User: This nanobody covers a mostly helical surface of the ribonuclease VapC, from the Terrabacteria group, where leucines lie among charged side chains.

Target: MIVDASALVCIIKGEPERAAILEVLLSAERADTGAPTLVETRLALRSLGLLGQASLNRLLDALQIGVVPFGAEHAERADEAHQLYGRGSGHPAGLNYGDCMAYAVASVEGRRLLFKGNDFIHIDIESAL

Starting binder: EVQLVESGGGLVQPGGSLTLSCAASGFTFSDNIMAWYRQAPGKKRELVAAIASGGSARYMDSVKGRFTISRDNAKNSVYLQMNSLRAEDTAVYYCARDISLFLFEFSWGQGTLVTVSS

Co-folded model of the target and the binder:
Amino acid sequence: MIVDASALVCIIKGEPERAAILEVLLSAERADTGAPTLVETRLALRSLGLLGQASLNRLLDALQIGVVPFGAEHAERADEAHQLYGRGSGHPAGLNYGDCMAYAVASVEGRRLLFKGNDFIHIDIESAL
Amino acid sequence: EVQLVESGGGLVQPGGSLTLSCAASGFTFSDNIMAWYRQAPGKKRELVAAIASGGSARYMDSVKGRFTISRDNAKNSVYLQMNSLRAEDTAVYYCARDISLFLFEFSWGQGTLVTVSS
């Protein structure tokens, strides 16, 4: 599965969905995150200082969550995703920049996406939840 | 307040088996992810296996198919069944509450030593 920033942040910050997301993440044969998603997650955890960054690094290491390189095919798919589902497209999903990156990685790699919230529930990506 | 007491370690020959146990107290056990970590001499402490409150489990690649983590929420206990032991499995094994993601002061237990040697 591909793990979105929303799921990683949920785990680190201890949000209410943490337990459900960890059940799915622990059941997976393999979990990875896209390189842009890693950046997005680090930025979202910046307010927690060194503890947030250390917690993320420990989570990735402990569960052997790898990083998928983001290439030209991913970039093309992300642009298409923004046109179809992005903010200003008229689509109820309203994907932001980071959502389009996570979608692109999951779509190109043919893998399910693990996320929190409603951003991806109305689009053509298979949820890992 | 939080206490984690590991037991079941010992000396075993390559190919042998051991079952580790951890008794937990001082927190709501059923709400927590439980894990086994190990630390070999001169190496970092590393995750071996984790088990969610619902029973989903994850293993490091080198122990998949050989080790099984389990829990008994009624007894506040977590277990590690270790089969087909190898010399590289020699380490002190620690039970942990959560994956230790938040750098809290919650201490590790004393651990239980597993030695795999002829």

Expert: All structures and binding outcomes here are computed predictions, not measurements. Numbering runs sequentially along each chain, and residues are the binder's unless marked as the target's.

User: In CDR2, R58 touches target L26 and L63 and hydrogen-bonds to target backbone; in CDR3, S100 has no stable partner. How does R58Y with S100E stack up against the start?

Expert: Far ahead in predicted binding, so it becomes the working design. Y58 keeps both leucines and hydrogen-bonds to target A62 and Q64, while E100 forms a salt bridge with target R58. Either change could explain the gain.

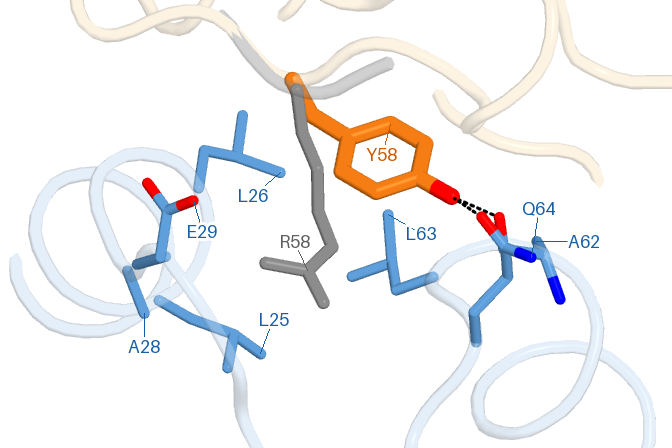
R58Y (old side chain gray, new orange) beside target L26, A62, L63 and Q64 (blue). Throughout, dashed lines are the polar contacts of just the one model drawn; the text follows the consensus of the predictions, so the two can differ.

User: Y58 makes those contacts, and CDR3's F102 meets target A54, S55 and R58. What is the expected affinity change for Y58V with F102Q?

Expert: A decrease. V58 retains only target L26, and Q102 only target R58. Removing both rings probably leaves less surface buried.

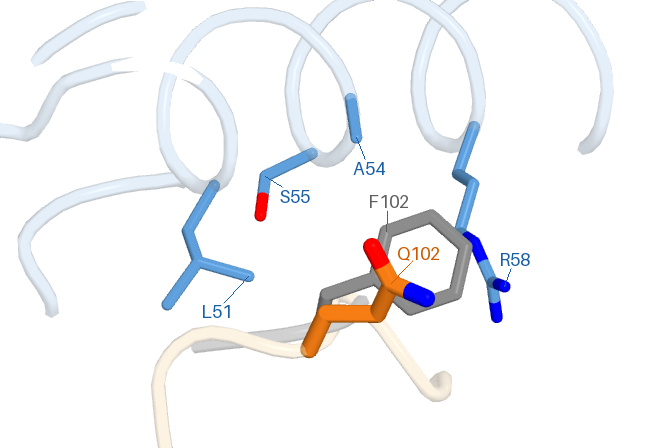
F102Q near target A54, S55 and R58.

User: In CDR2, G54's backbone bonds to target E23, while L101 lies against target S55, R58 and L59. Describe the effect of G54Y with L101R.

Expert: Predicted affinity falls sharply. The variant has no reliable placement, so contacts cannot explain why.

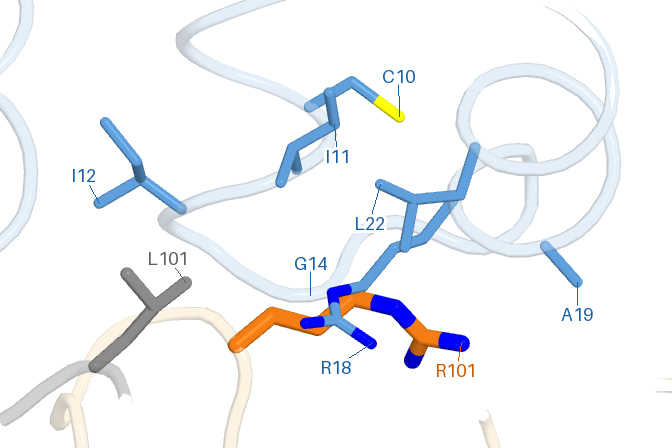
L101R laid onto the earlier pose, near target I12, G14 and R18.

User: D98 and E100 form salt bridges with target R18 and R58, respectively. Would D98E with E100S compromise the binder's hold?

Expert: Yes, severely, in the prediction. The pose is uncertain, but lengthening one acid and removing the other may upset charge pairing.

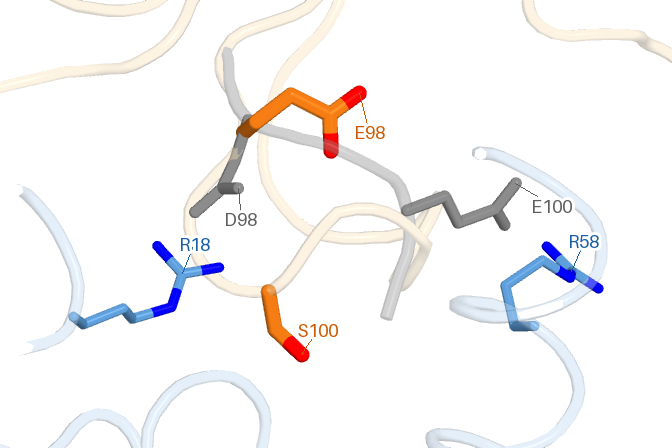
D98E and E100S laid onto the earlier pose, with target R18 and R58.

User: Would Y58K with D98E, replacing the ring on the target's leucines and the partner of its R18, hurt binding?

Expert: Yes, it's predicted to hurt badly. K58 still touches both leucines and E98 pairs with target R18, but the binder shifts, losing E100's salt bridge and I99's contact with target L63. Those indirect losses may be the cost.

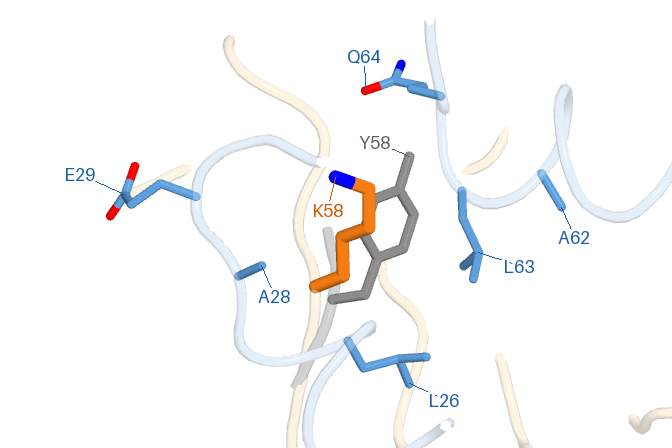
Y58K beside target L26, A62, L63 and Q64.

User: CDR1's I33 rests on target L22; in CDR2, A52 touches target E23 and S53 grazes it. How does a variant with I33V, A52G and S53T compare?

Expert: It is predicted to bind better and becomes the working design. V33 and G52 make only glancing contact, while T53's backbone bonds to target E23. Smaller neighbors may let the loop settle around that glutamate, though no change is isolated.

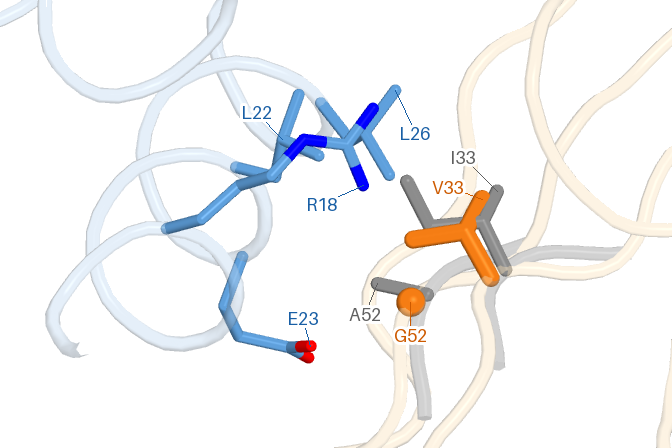
I33V and A52G near target L22, E23 and L26.

User: I99 touches target L63, E100 pairs with target R58, and F102 lies against that arginine too. What is expected from I99V, E100S and F102N?

Expert: A large decrease in predicted affinity, with no dependable pose. Stripping nonpolar surface and a charge together may leave CDR3 poorly anchored.

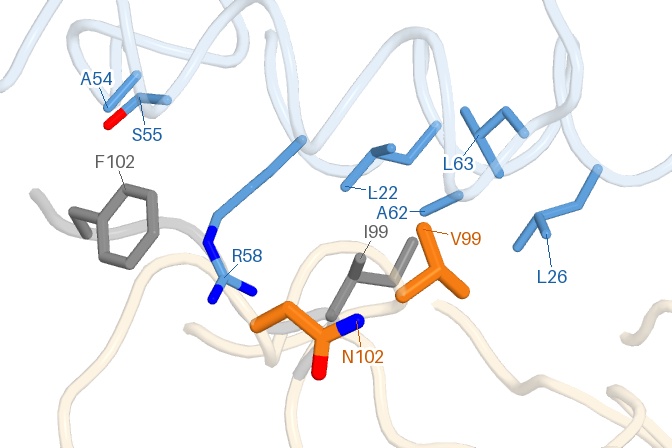
I99V and F102N with target A54, S55, R58 and L63.

User: Y58 still covers target L26 and L63, and F102 target A54 and R58. Describe what Y58R with F102G does.

Expert: Predicted affinity holds steady, and the working design stays. R58 keeps the leucines and bonds to target backbone, while G102 makes little contact. New backbone bonds from Y59 and L101 to target Q64 and S55 may compensate.

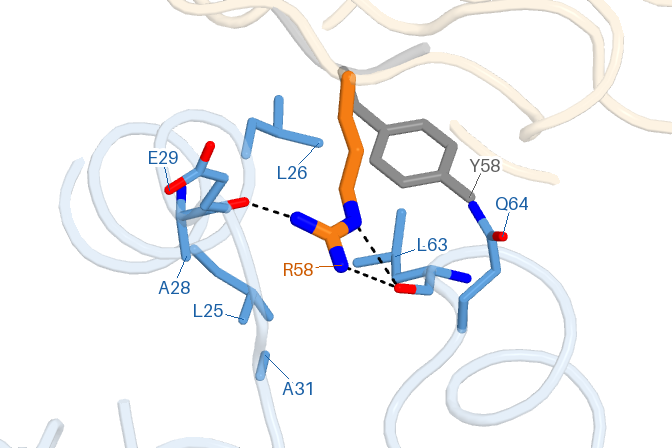
Y58R beside target L26, A28 and L63.

User: T53's backbone bonds to target E23, and L101 sits against target S55, R58 and L59. Would T53N with L101F loosen the hold?

Expert: Yes, a weaker hold is predicted. N53 keeps the bond, but F101 finds no lasting contact and E100's salt bridge disappears. The ring may fit poorly where leucine sat.

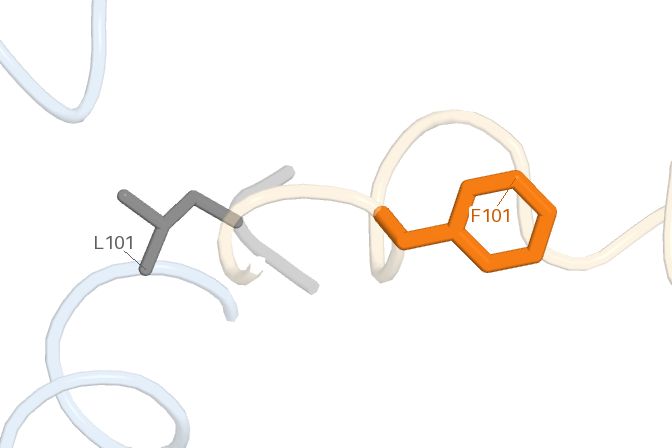
L101F, with the old binder laid onto the new pose and no target residue close enough to draw.

User: G55's backbone bonds to target E23, I99 touches target L63, and CDR3's F104 covers target I12, G14 and R18. Would G55R, I99L and F104M hurt?

Expert: Yes, they're predicted to hurt. R55 keeps the bond, but L99 only brushes the target, M104 disengages, and E100's bridge goes. Poorer CDR3 packing is a plausible cause.

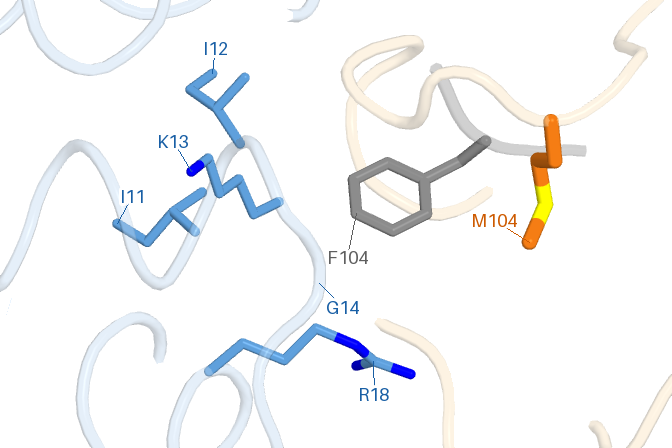
F104M near target I12, G14 and R18.

User: G54 and S56 both bond to target E23, and F104 covers the same patch. How does a variant with G54Y, S56P and F104Y stack up?

Expert: Far behind in predicted binding, without a trustworthy pose. Proline lacks serine's hydroxyl and backbone NH, so it could disrupt the bonds to target E23, though the other changes may contribute.

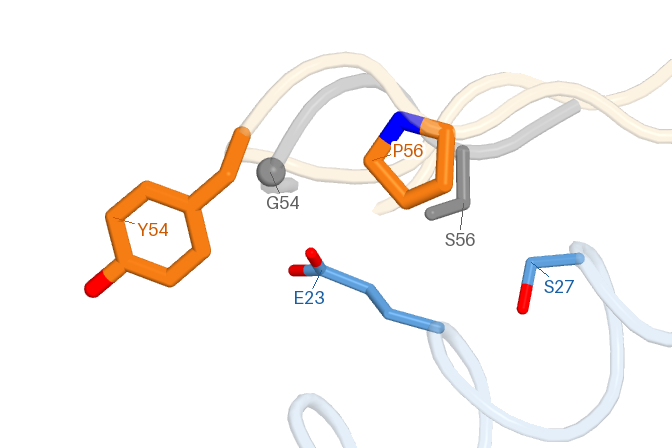
S56P and G54Y beside target E23 and S27.

User: Y58 hydrogen-bonds to target A62 and Q64, and L101 contacts target S55, R58 and L59. What affinity change is expected for Y58F with L101K?

Expert: An increase, making this the working design. F58 rests on target L26, A62 and L63, and framework D61 engages target Q64. K101 moves to target G14 and R18, despite the arginine's like charge, while E100 occupies L101's former site. This rearrangement may help, but neither change is tested alone.

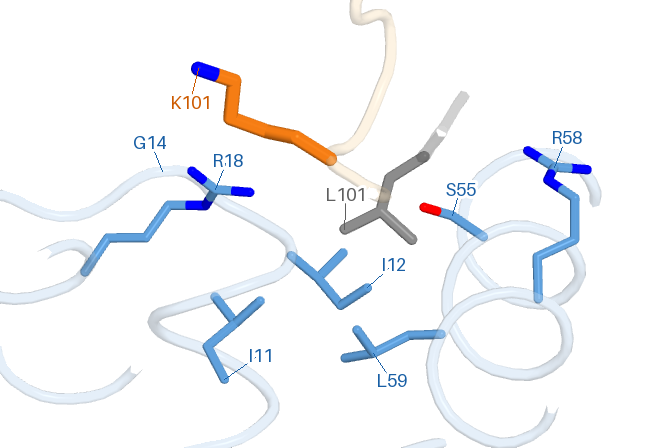
L101K with target G14, R18, S55, R58 and L59.

User: E100 now contacts target R18, S55, R58 and L59; G54 bonds to target E23, and D98 to target R18. Describe the effect of G54Y, D98E and E100S.

Expert: Predicted affinity holds steady, so the working design stays. Y54 and E98 keep those partners, while S100 loses contact. New contacts from K101, F102 and L103 to target R18, K13 and I12 may explain why this design tolerates changes found in earlier losing variants.

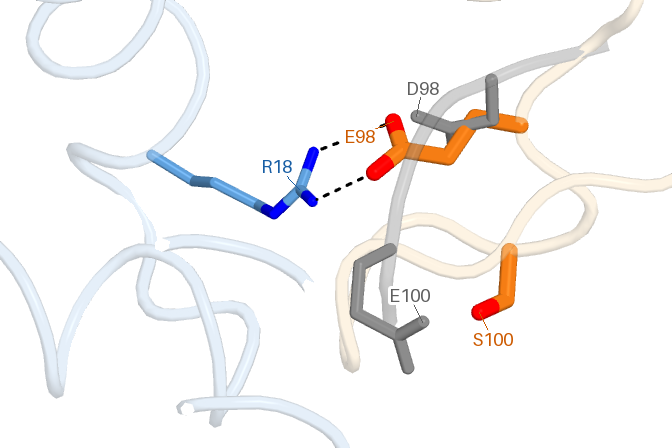
E100S and D98E near target R18, with the old binder laid onto the new pose.

User: S56 bonds to target E23, A57 skims target L26 and S27, and K101 lies by target R18. Would S56N, A57N and K101D compromise the hold?

Expert: Yes, a much weaker hold is predicted, and no clear pose emerges. An acid near an arginine looks attractive, but disturbing S56's hydrogen bonds may outweigh any benefit.

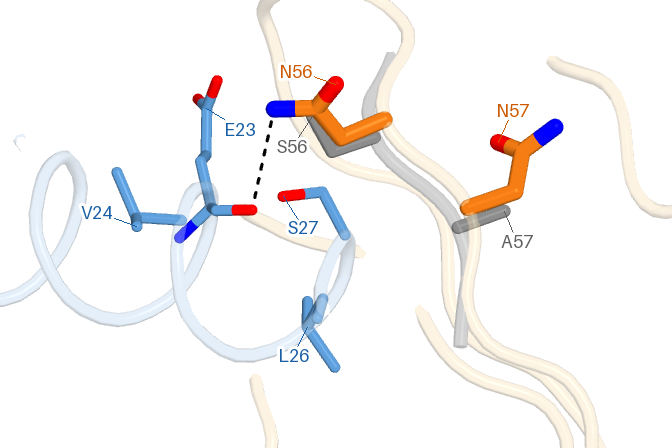
S56N and A57N beside target E23, L26 and S27.

User: A57 makes only that light contact, whereas E100 reaches both target arginines. Would A57F with E100T hurt binding?

Expert: Yes, it's predicted to hurt greatly. F57 still hardly touches, T100 contacts only target I11, and D61 releases target Q64. Losing both E100's and D61's interactions probably matters.

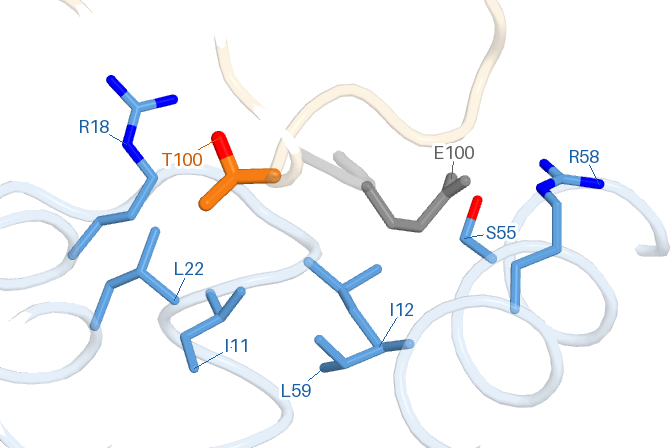
E100T with target I11, R18, S55 and R58.

User: F58 covers target L26, A62 and L63, and E100 bridges to target R58. How does F58R with E100S compare with the working design?

Expert: Far behind in predicted binding. The binder shifts: its R58 touches target L26 and bonds to target backbone, S100 merely grazes target R18, and D61 loses target Q64. Since an earlier variant tolerates E100S, weakening both sites together may be the problem.

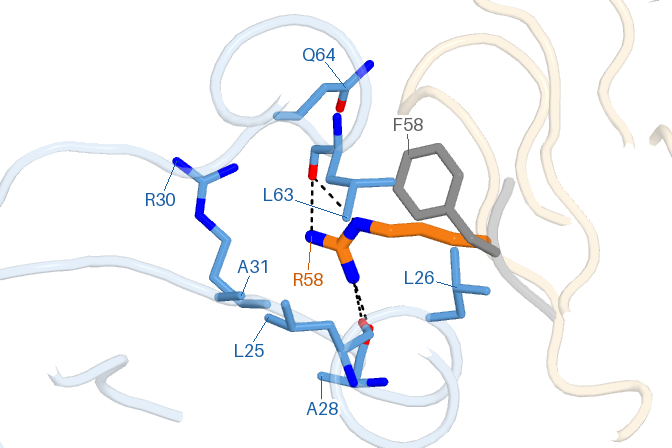
F58R beside target L26, A28, L63 and Q64.

User: Which design is best overall?

Expert: The one carrying I33V, A52G, S53T, R58F, S100E and L101K, which has a confidently modelled interface and far better predicted binding than the start.

Its sequence: EVQLVESGGGLVQPGGSLTLSCAASGFTFSDNVMAWYRQAPGKKRELVAAIGTGGSAFYMDSVKGRFTISRDNAKNSVYLQMNSLRAEDTAVYYCARDIEKFLFEFSWGQGTLVTVSS

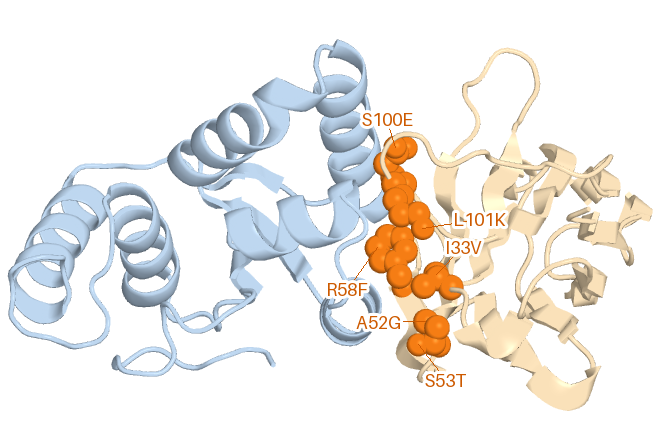
The final complex, target pale blue and binder pale orange, with side chains that differ from the start as orange spheres.

User: What does this target want from a binder?

Expert: The predictions favor a CDR2 that holds target E23 through the backbone of positions 53 to 56 and the hydroxyl of S56. They favor an aromatic ring at 58 against target L26 and L63, though arginine is tolerated in one variant, with D61 engaging target Q64.

In CDR3, they favor acids at 98 and 100 facing target R18 and R58, and isoleucine at 99 against target L22 and L63. With lysine at 101, F102 finds a nonpolar patch at target I12, L48 and L51.

Variants with proline or asparagine at 56, valine or lysine at 58, or phenylalanine, arginine or aspartate at 101 fare worse, as do most that lose E100. These changes all come with others, so each is a risk to avoid rather than a proven cause.